# Fitting a minibinder to a Pleosporales Apple domain-containing protein

A tyrosine in a glycine-rich loop marks the binding site on our target, an Apple domain-containing protein from Pleosporales. Its partner is a 65-residue helical minibinder. Every structure and effect here comes from computing and comparing predicted interfaces, and none is measured.

Target sequence: MIASTFLLTAFAAFATAIPTSNVLSPRAGGPAAKPIPTTCTVSSPAYPTDTADATYQPADSTKDALVYYAYYSLDTDKTQLQKQCLEQCYGLGVTPPCVAAYWADNLVVPAGYYGGAGGNLATGCLMYNRTLETTDFVKATDGHATDAYVGDIKCPS

Starting binder: MSELQKIANKYAGKYKKYAEENGKKLTDEQVDELIEDLEEDAESFDEELKKIHIQQAIDIVNGRQ

Computed backbone of the complex, before any changes:
């Protein structure tokens, strides 16, 4: 009788521990980053190609399509953060789905972001439920929106 | 901006004051209260999305990022 109870407890404990894996996102919070299948394509068609000294950020008008965004205070591997941003967009389970991700350093954190005053510069990942077009971008203040990356995700329907 | 993000910003703002009073982080009881407030106000939203915003709110209020 008591032995049967212990076995049931042991099985329940194992089941509850499984979801806490840290393999998906070791450095930043937010949606689970999921590998994008090779049947999908990732492209960056819309980012403006003006002179090399200008940087661009999404216009305020894109807020209607913005489904998740986060700002990071840590200065870690930028290539890994760009990949993570894109994979978090793919892994985000919203409807309509996230299909475009914008990542940049030196973005201005908006006032009210998780109760903060904002206005400081940070690395950011912005996730959209539609693809972005060139007209969706505006020139950033000099020194802002550096190392910008945009990825559009198209998967077979 | 999603309505869930607005709710998360609201409650993170409420609890940030307590963390500042405590010397930079919430007590365990205050974390539980933040979770309950967010879950109650965001009852109609997807469970996985709520978990994401709740955890982010806790991390940011406690000075983790």
């Amino acid at each position: 009788m008591i032995a049967s109870t212990f076995l049931l407890t042991a099985f329940a404990a194992f089941a509850t521990a499984i979801p806490t894996s840290n393999v998906l996102s070791p450095r930043a919070g937010g949606p689970a980053a999921k590998p994008i299948p090779t049947t999908c394509t990732v492209s960056s068609p819309a980012y403006p190609t003006d002179t090399a000294d200008a940087t661009y950020q999404p216009a305020d008008s894109t807020k209607d399509a913005l489904v998740y965004y986060a700002y990071y205070s840590l200065d870690t591997d930028k290539t890994q953060l760009q990949k993570q941003c894109l994979e978090q967009c793919y892994g985000l389970g919203v409807t309509p789905p996230c299909v475009a991700a914008y990542w940049a350093d030196n973005l201005v954190v908006p006032a009210g972001y998780y109760g903060g005053a904002g206005g400081n510069l940070a690395t950011g990942c912005l996730m959209y439920n539609r693809t972005l077009e060139t007209t969706d971008f505006v020139k950033a203040t000099d020194g802002h929106a550096t190392d910008a990356y945009v990825g559009d995700i198209k998967c077979p329907s | 901006m999603s309505e869930l993000q607005k709710i998360a910003n609201k409650y993170a703002g409420k609890y940030k004051k307590y963390a500042e009073e405590n010397g930079k982080k919430l007590t365990d009881e205050q974390v539980d209260e933040l979770i309950e407030d967010l879950e109650e106000d965001a009852e109609s939203f997807d469970e996985e999305l709520k978990k994401i915003h709740i955890q982010q709110a806790i991390d940011i209020v406690n000075g983790r990022q």

That tyrosine is target Y114. Binder Q5, A8, N9 and A12 meet it from helix 1, and H53, Q56, A57 and I60 from helix 3. Each step mutates the parent sequence, meaning the best binder so far, and only an improvement is carried forward.

## 1. What does I52->W do?

Predicted affinity falls sharply. Binder I52, in helix 3, rests against target G30, P31 and Y68, and with tryptophan there the binder has no reliable placement. The larger ring may be hard to accommodate among its present neighbours.

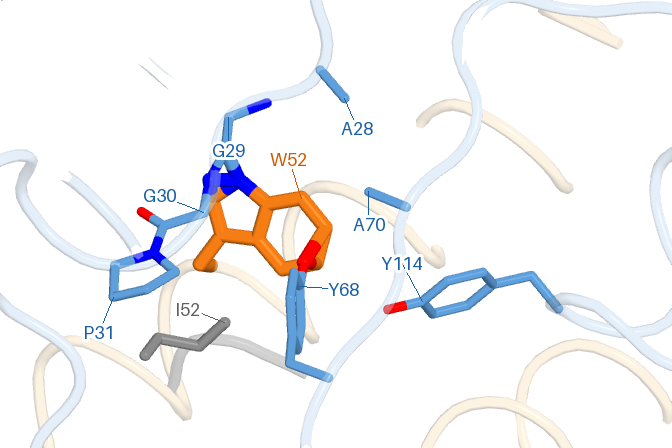
I52->W, with the old side chain in gray, the new one in orange, and target residues including G30, P31 and Y68 in blue. Dashes in these pictures mark polar contacts in a single prediction; only those that persist from model to model count as bonds in the text.

## 2. How does Q5->F + K16->T + I52->P fare?

It ranks far lower, and no convincing complex forms. In the parent's helix 1, Q5 lies against target Y69 and Y114, while K16 grazes the Y114 loop. Proline lacks a backbone NH and could disrupt helix 3, though its effect is not isolated.

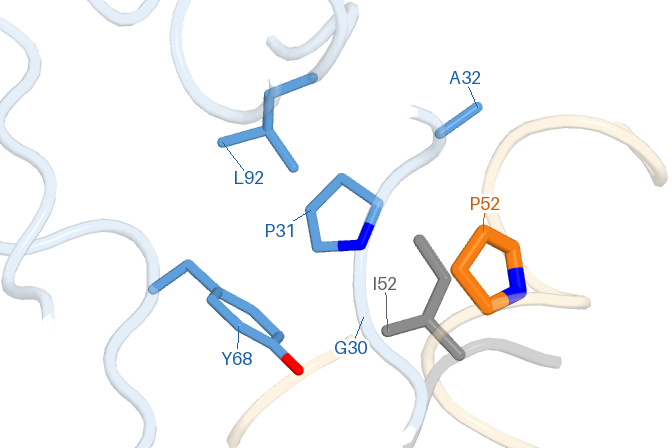
I52->P beside target G30, P31, Y68 and L92.

## 3. What happens with Q65->R?

Predicted affinity rises substantially, and this becomes the parent sequence. The binder's last residue moves from target Y72 and S73 to A28 and G29. Arginine's long, flexible side chain may give the tail a better reach across the surface.

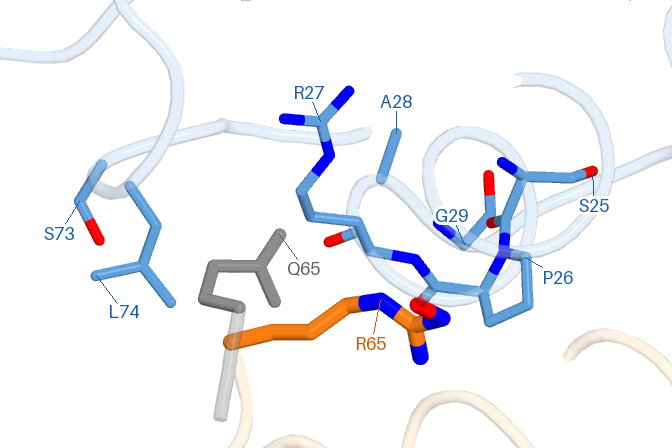
Q65->R with target A28, G29, S73 and their neighbours.

## 4. Where does K25->E + L49->S + R65->Q rank?

Far below the parent. Binder position 25, in a loop, has no lasting target contact, while shrinking L49 in helix 3 removes hydrophobic packing on target V94. The restored Q65 hydrogen-bonds to the backbone of target Y71 but gives up A28 and G29. The binder also shifts, separating its I52 from target Y68. Given step 3, losing arginine probably contributes.

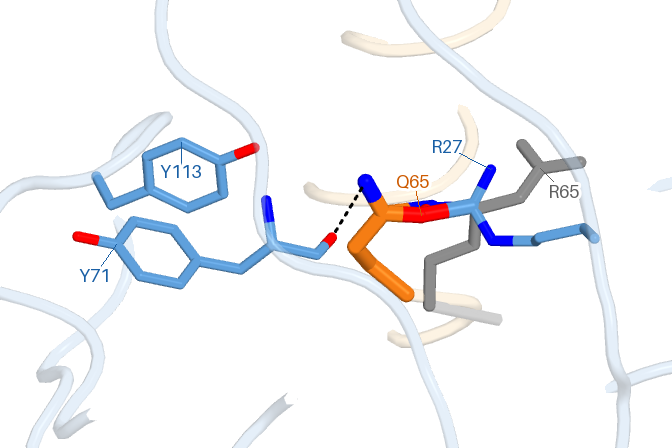
R65->Q near target R27, Y71 and Y113, with the old binder overlaid on the new pose.

## 5. What comes of G13->A + I60->V + R64->K?

This is expected to be a much weaker binder. In helix 3, I60 spans target Y113 and Y114, whereas the shorter valine reaches only Y114. Binder R65 also loses target G29. Positions 13 in helix 1 and 64 in the tail only brush the target before and after, so reduced packing at 60 is a plausible but unproven cause.

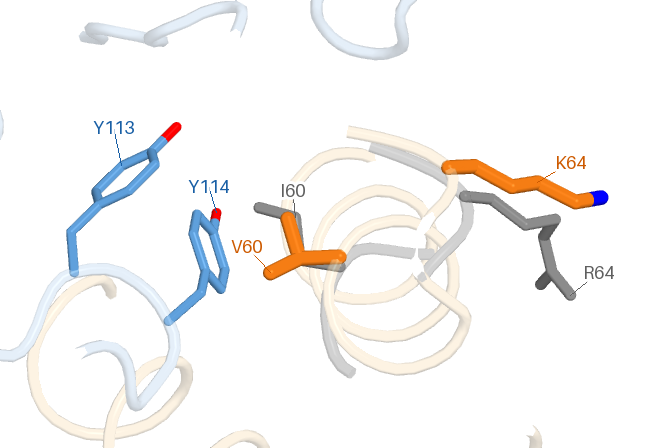
I60->V + R64->K with target Y113 and Y114.

## 6. Does E48->L change the picture?

Yes, the design ranks far worse. Binder E48, in helix 3, only skims target G91 and G93, yet replacing its charge with a hydrophobic group leaves no dependable pose. Such faint contacts do not explain the result.

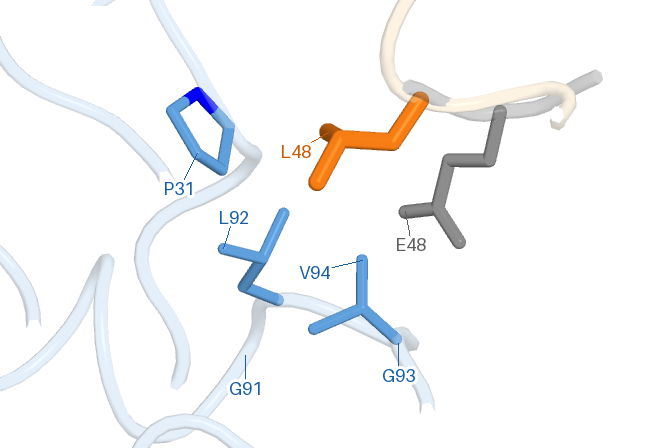
E48->L near target G91, L92, G93 and V94, with the variant overlaid on the parent's pose.

## 7. What is the effect of I52->W + Q55->H + Q56->N?

Predicted affinity rises, and all three helix 3 mutations join R65 in the parent sequence. Binder W52 keeps target G30, P31 and Y68 and also reaches L92. N56, one carbon shorter than glutamine, retains the hydrogen bond to target Y68 and adds one to Y114. H55 merely grazes target S25.

As the binder resettles, R65 leaves target A28 and G29, packs against Y72, and hydrogen-bonds to Y113 and the Y71 backbone. Tryptophan alone fares badly in step 1, so its company matters. Perhaps the shorter residue at 56, a helical turn away, makes room for it.

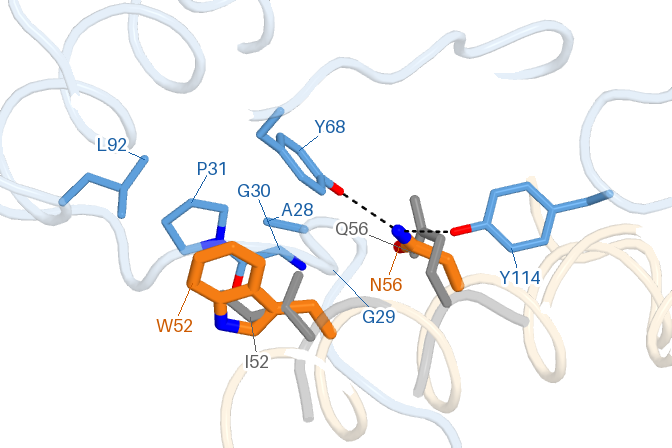
Q56->N + I52->W among target G29, G30, P31, Y68, L92 and Y114.

## 8. How does G13->A + D32->H + I58->V compare?

It ranks much lower. Binder V58 in helix 3 picks up target L24, and position 32 in helix 2 stays off the interface, but the pose moves and N9 loses its packing on target Y114. The added methyl at 13 might crowd target G115, although neither this step nor step 5 tests it alone.

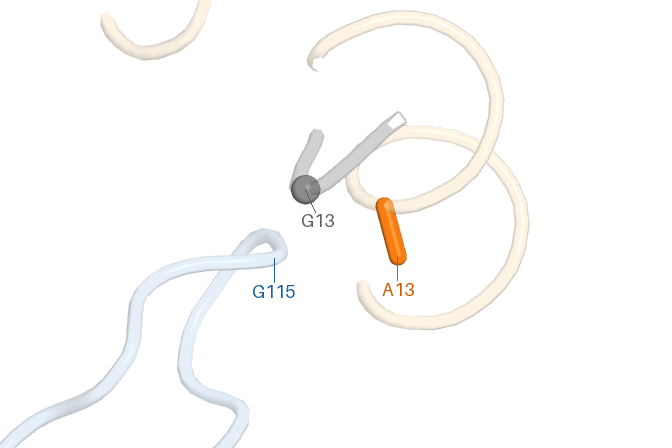
G13->A next to target G115.

## 9. What about V31->I?

Predicted affinity falls steeply. Neither side chain at this helix 2 position holds a contact with the target, yet the pose changes. The contacts offer no explanation, though altered packing within the binder is possible.

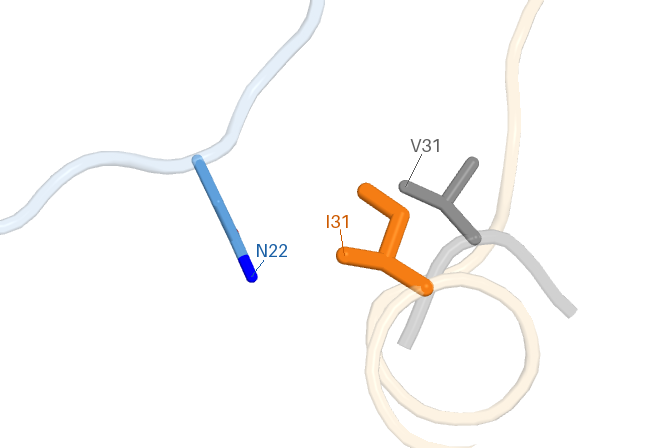
V31->I and target N22, with the old binder superimposed on the new pose.

## 10. What does M1->A + N56->T + I58->V bring?

The expected result is a far weaker binder. T56 still touches target Y114 but lacks asparagine's hydrogen bonds to Y68 and Y114, suggesting that a short hydroxyl group cannot replace the amide. The binder moves, and W52 loses target L92. The N-terminal residue stays marginal and V58 makes no lasting contact, though either could contribute.

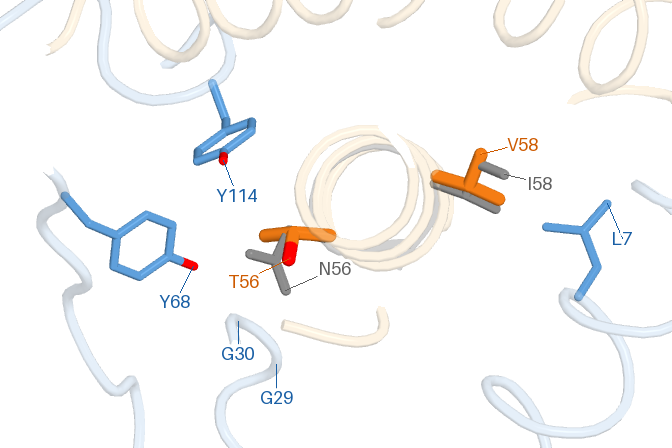
N56->T + I58->V with target G29, Y68 and Y114, the old binder overlaid on the new pose.

## 11. How does R65->M turn out?

The design ranks far worse, and its placement becomes uncertain. Methionine is long and flexible but cannot donate the hydrogen bonds that R65 makes to target Y71 and Y113. Length alone seems insufficient at the binder's tail.

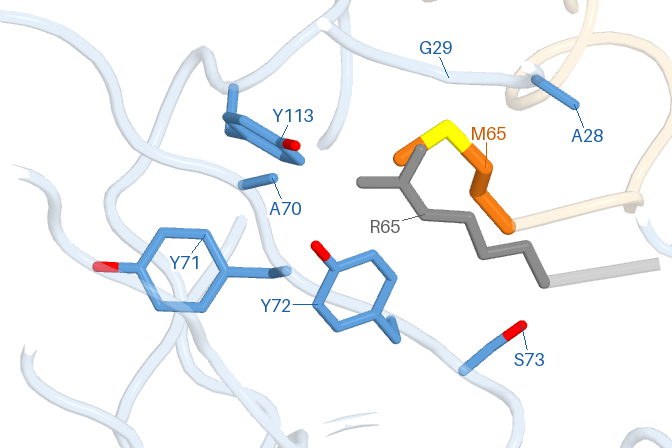
R65->M beside target Y71, Y72, S73 and Y113.

## 12. What follows from W52->Q?

Predicted affinity falls a long way. Binder W52 covers target G30, P31, Y68 and L92, and with glutamine no trustworthy pose emerges. A smaller, polar side chain is probably a poor match for this largely nonpolar patch.

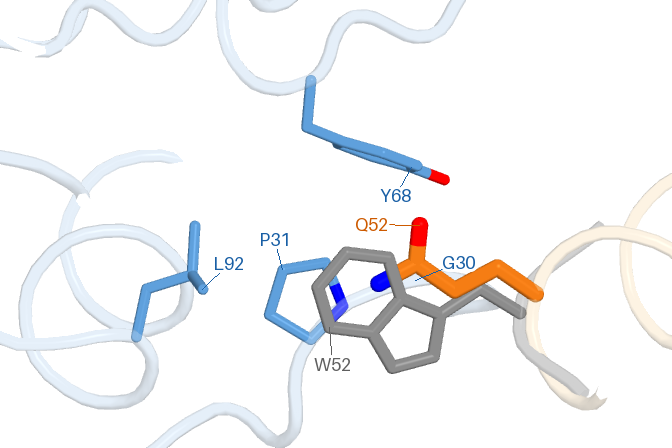
W52->Q against target G30, P31, Y68 and L92, with the variant placed on the parent's pose.

## 13. Where does N9->L + L26->K + I35->L land?

It ranks much lower, with no well-defined complex. Binder N9 hydrogen-bonds to the backbone of target G112 and Y114, which leucine's side chain cannot do. That is a likely cause, although L26 in a loop and I35 in helix 2, both off the interface, may support the binder's fold.

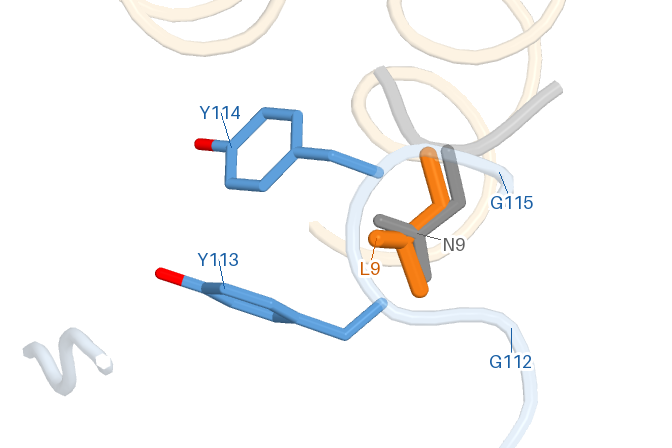
N9->L at target G112, Y113, Y114 and G115, with the variant placed on the parent's pose.

## 14. What happens with K16->M + L26->Q + R64->L?

A much weaker binder is expected, and its position cannot be resolved with confidence. Methionine removes the amine with which binder K16 hydrogen-bonds to the target Y114 backbone. That loss may matter, but it is not separated from changing L26, which lacks stable target contacts, or R64, which brushes target L24 and L74.

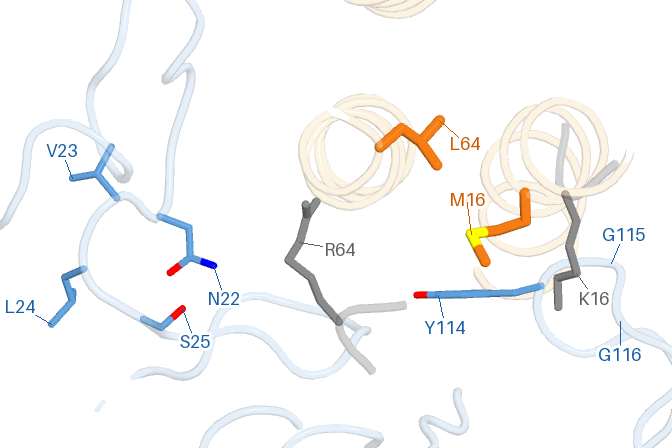
K16->M + R64->L with target L24, Y114, G115 and their neighbours.

## 15. How does N9->A + V31->H + W52->I do?

It ranks far below the parent and finds no reliable pose. Alanine strips away the amide that binder N9 offers the target Y114 loop, and isoleucine presents less surface than W52 to the patch around target P31. Binder position 31 is also sensitive in step 9, so any of the three could be responsible.

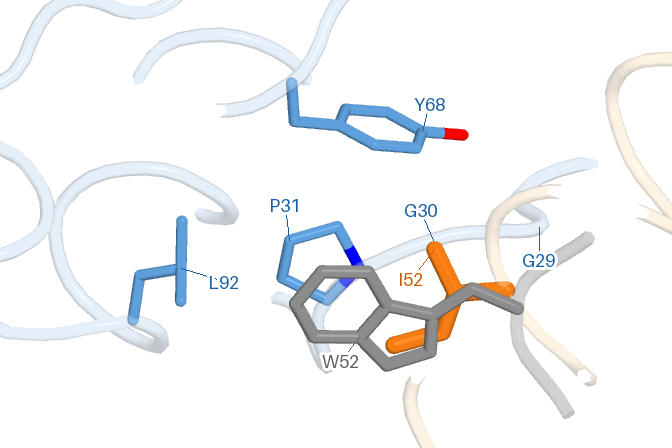
W52->I near target G30, P31, Y68 and L92, with the variant overlaid on the parent's pose.

## 16. What does V31->I + K51->V + H55->R change?

Predicted affinity falls heavily. None of the new side chains, in helices 2 and 3, settles on the target. The binder shifts so that S2 gains target V67, while Q5 loses target Y114 and W52 loses Y68 and L92. V31->I is harmful alone and may account for much of this.

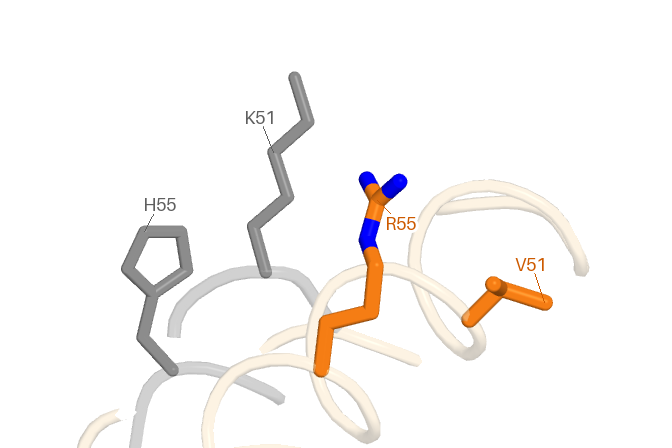
H55->R + K51->V, with the old binder overlaid on the new pose and no target residue close enough to draw.

## 17. How does K25->E + D59->Y + R64->L rank?

Far worse than the parent. Binder Y59 in helix 3 and L64 in the tail only graze the target around R27, and E25 makes no lasting contact. In the altered pose, binder Q5 loses its packing on target Y114 and H53 its hydrogen bond to it. New contacts with target V67 and Y68 apparently do not compensate.

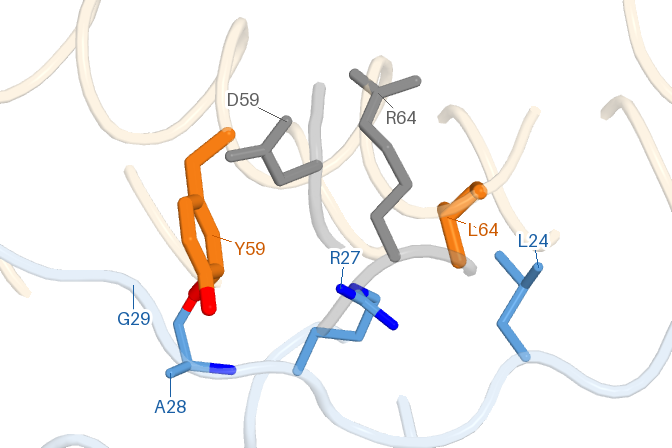
D59->Y + R64->L near target L24, R27, A28 and G29, with the old binder superimposed on the new pose.

## 18. What results from Q5->M + G13->M + V31->T?

The variant is expected to be a much weaker binder. M5 adds target Y113 to its packing on Y69 and Y114, but binder N9 stops packing against target G112 and Y114. M13 only skims target G115, and T31 stays off the interface. Extra bulk on either side of N9 may disturb its fit, though no mutation is isolated.

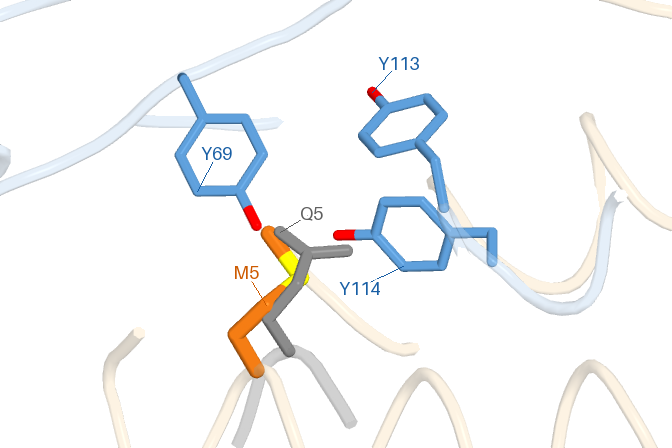
Q5->M with target Y69, Y113 and Y114.

## What does this target want from a binder?

The best design comes from step 7. It carries I52->W + Q55->H + Q56->N + Q65->R, ranks far higher than the start, and has a confidently predicted interface.

Final binder: MSELQKIANKYAGKYKKYAEENGKKLTDEQVDELIEDLEEDAESFDEELKKWHIHNAIDIVNGRR

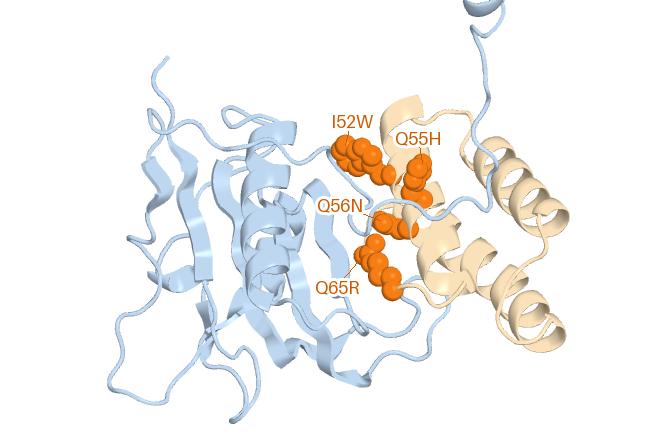
The whole final complex, with the target in pale blue, the binder in pale orange, and side chains that differ from the start as orange spheres.

The predictions favor a binder that surrounds target Y114 with both packing and hydrogen bonds. Small alanines at binder positions 8, 12 and 57 lie against it, along with Q5 and a hydrophobic I60 long enough to reach target Y113 too. The binder's N9 amide and K16 amine engage the loop's backbone, while H53 and N56 also hydrogen-bond to Y114, with N56 bridging to target Y68. Support for these choices comes from contacts and combined mutations, so their individual importance is uncertain.

Single mutations speak more directly at binder positions 65 and 52. Arginine is favored over glutamine or methionine at 65, probably for its reach and its charged, hydrogen-bonding tip. Position 52 suits a hydrophobic side chain against target G30, P31 and Y68, with tryptophan favored only when introduced alongside H55 and N56.

The predictions argue against glutamine at 52 and, less directly, against proline in helix 3, removing the amides at 9 and 56, or enlarging G13. They also favor keeping binder V31 and E48: a residue that hardly meets the target is not necessarily free to change.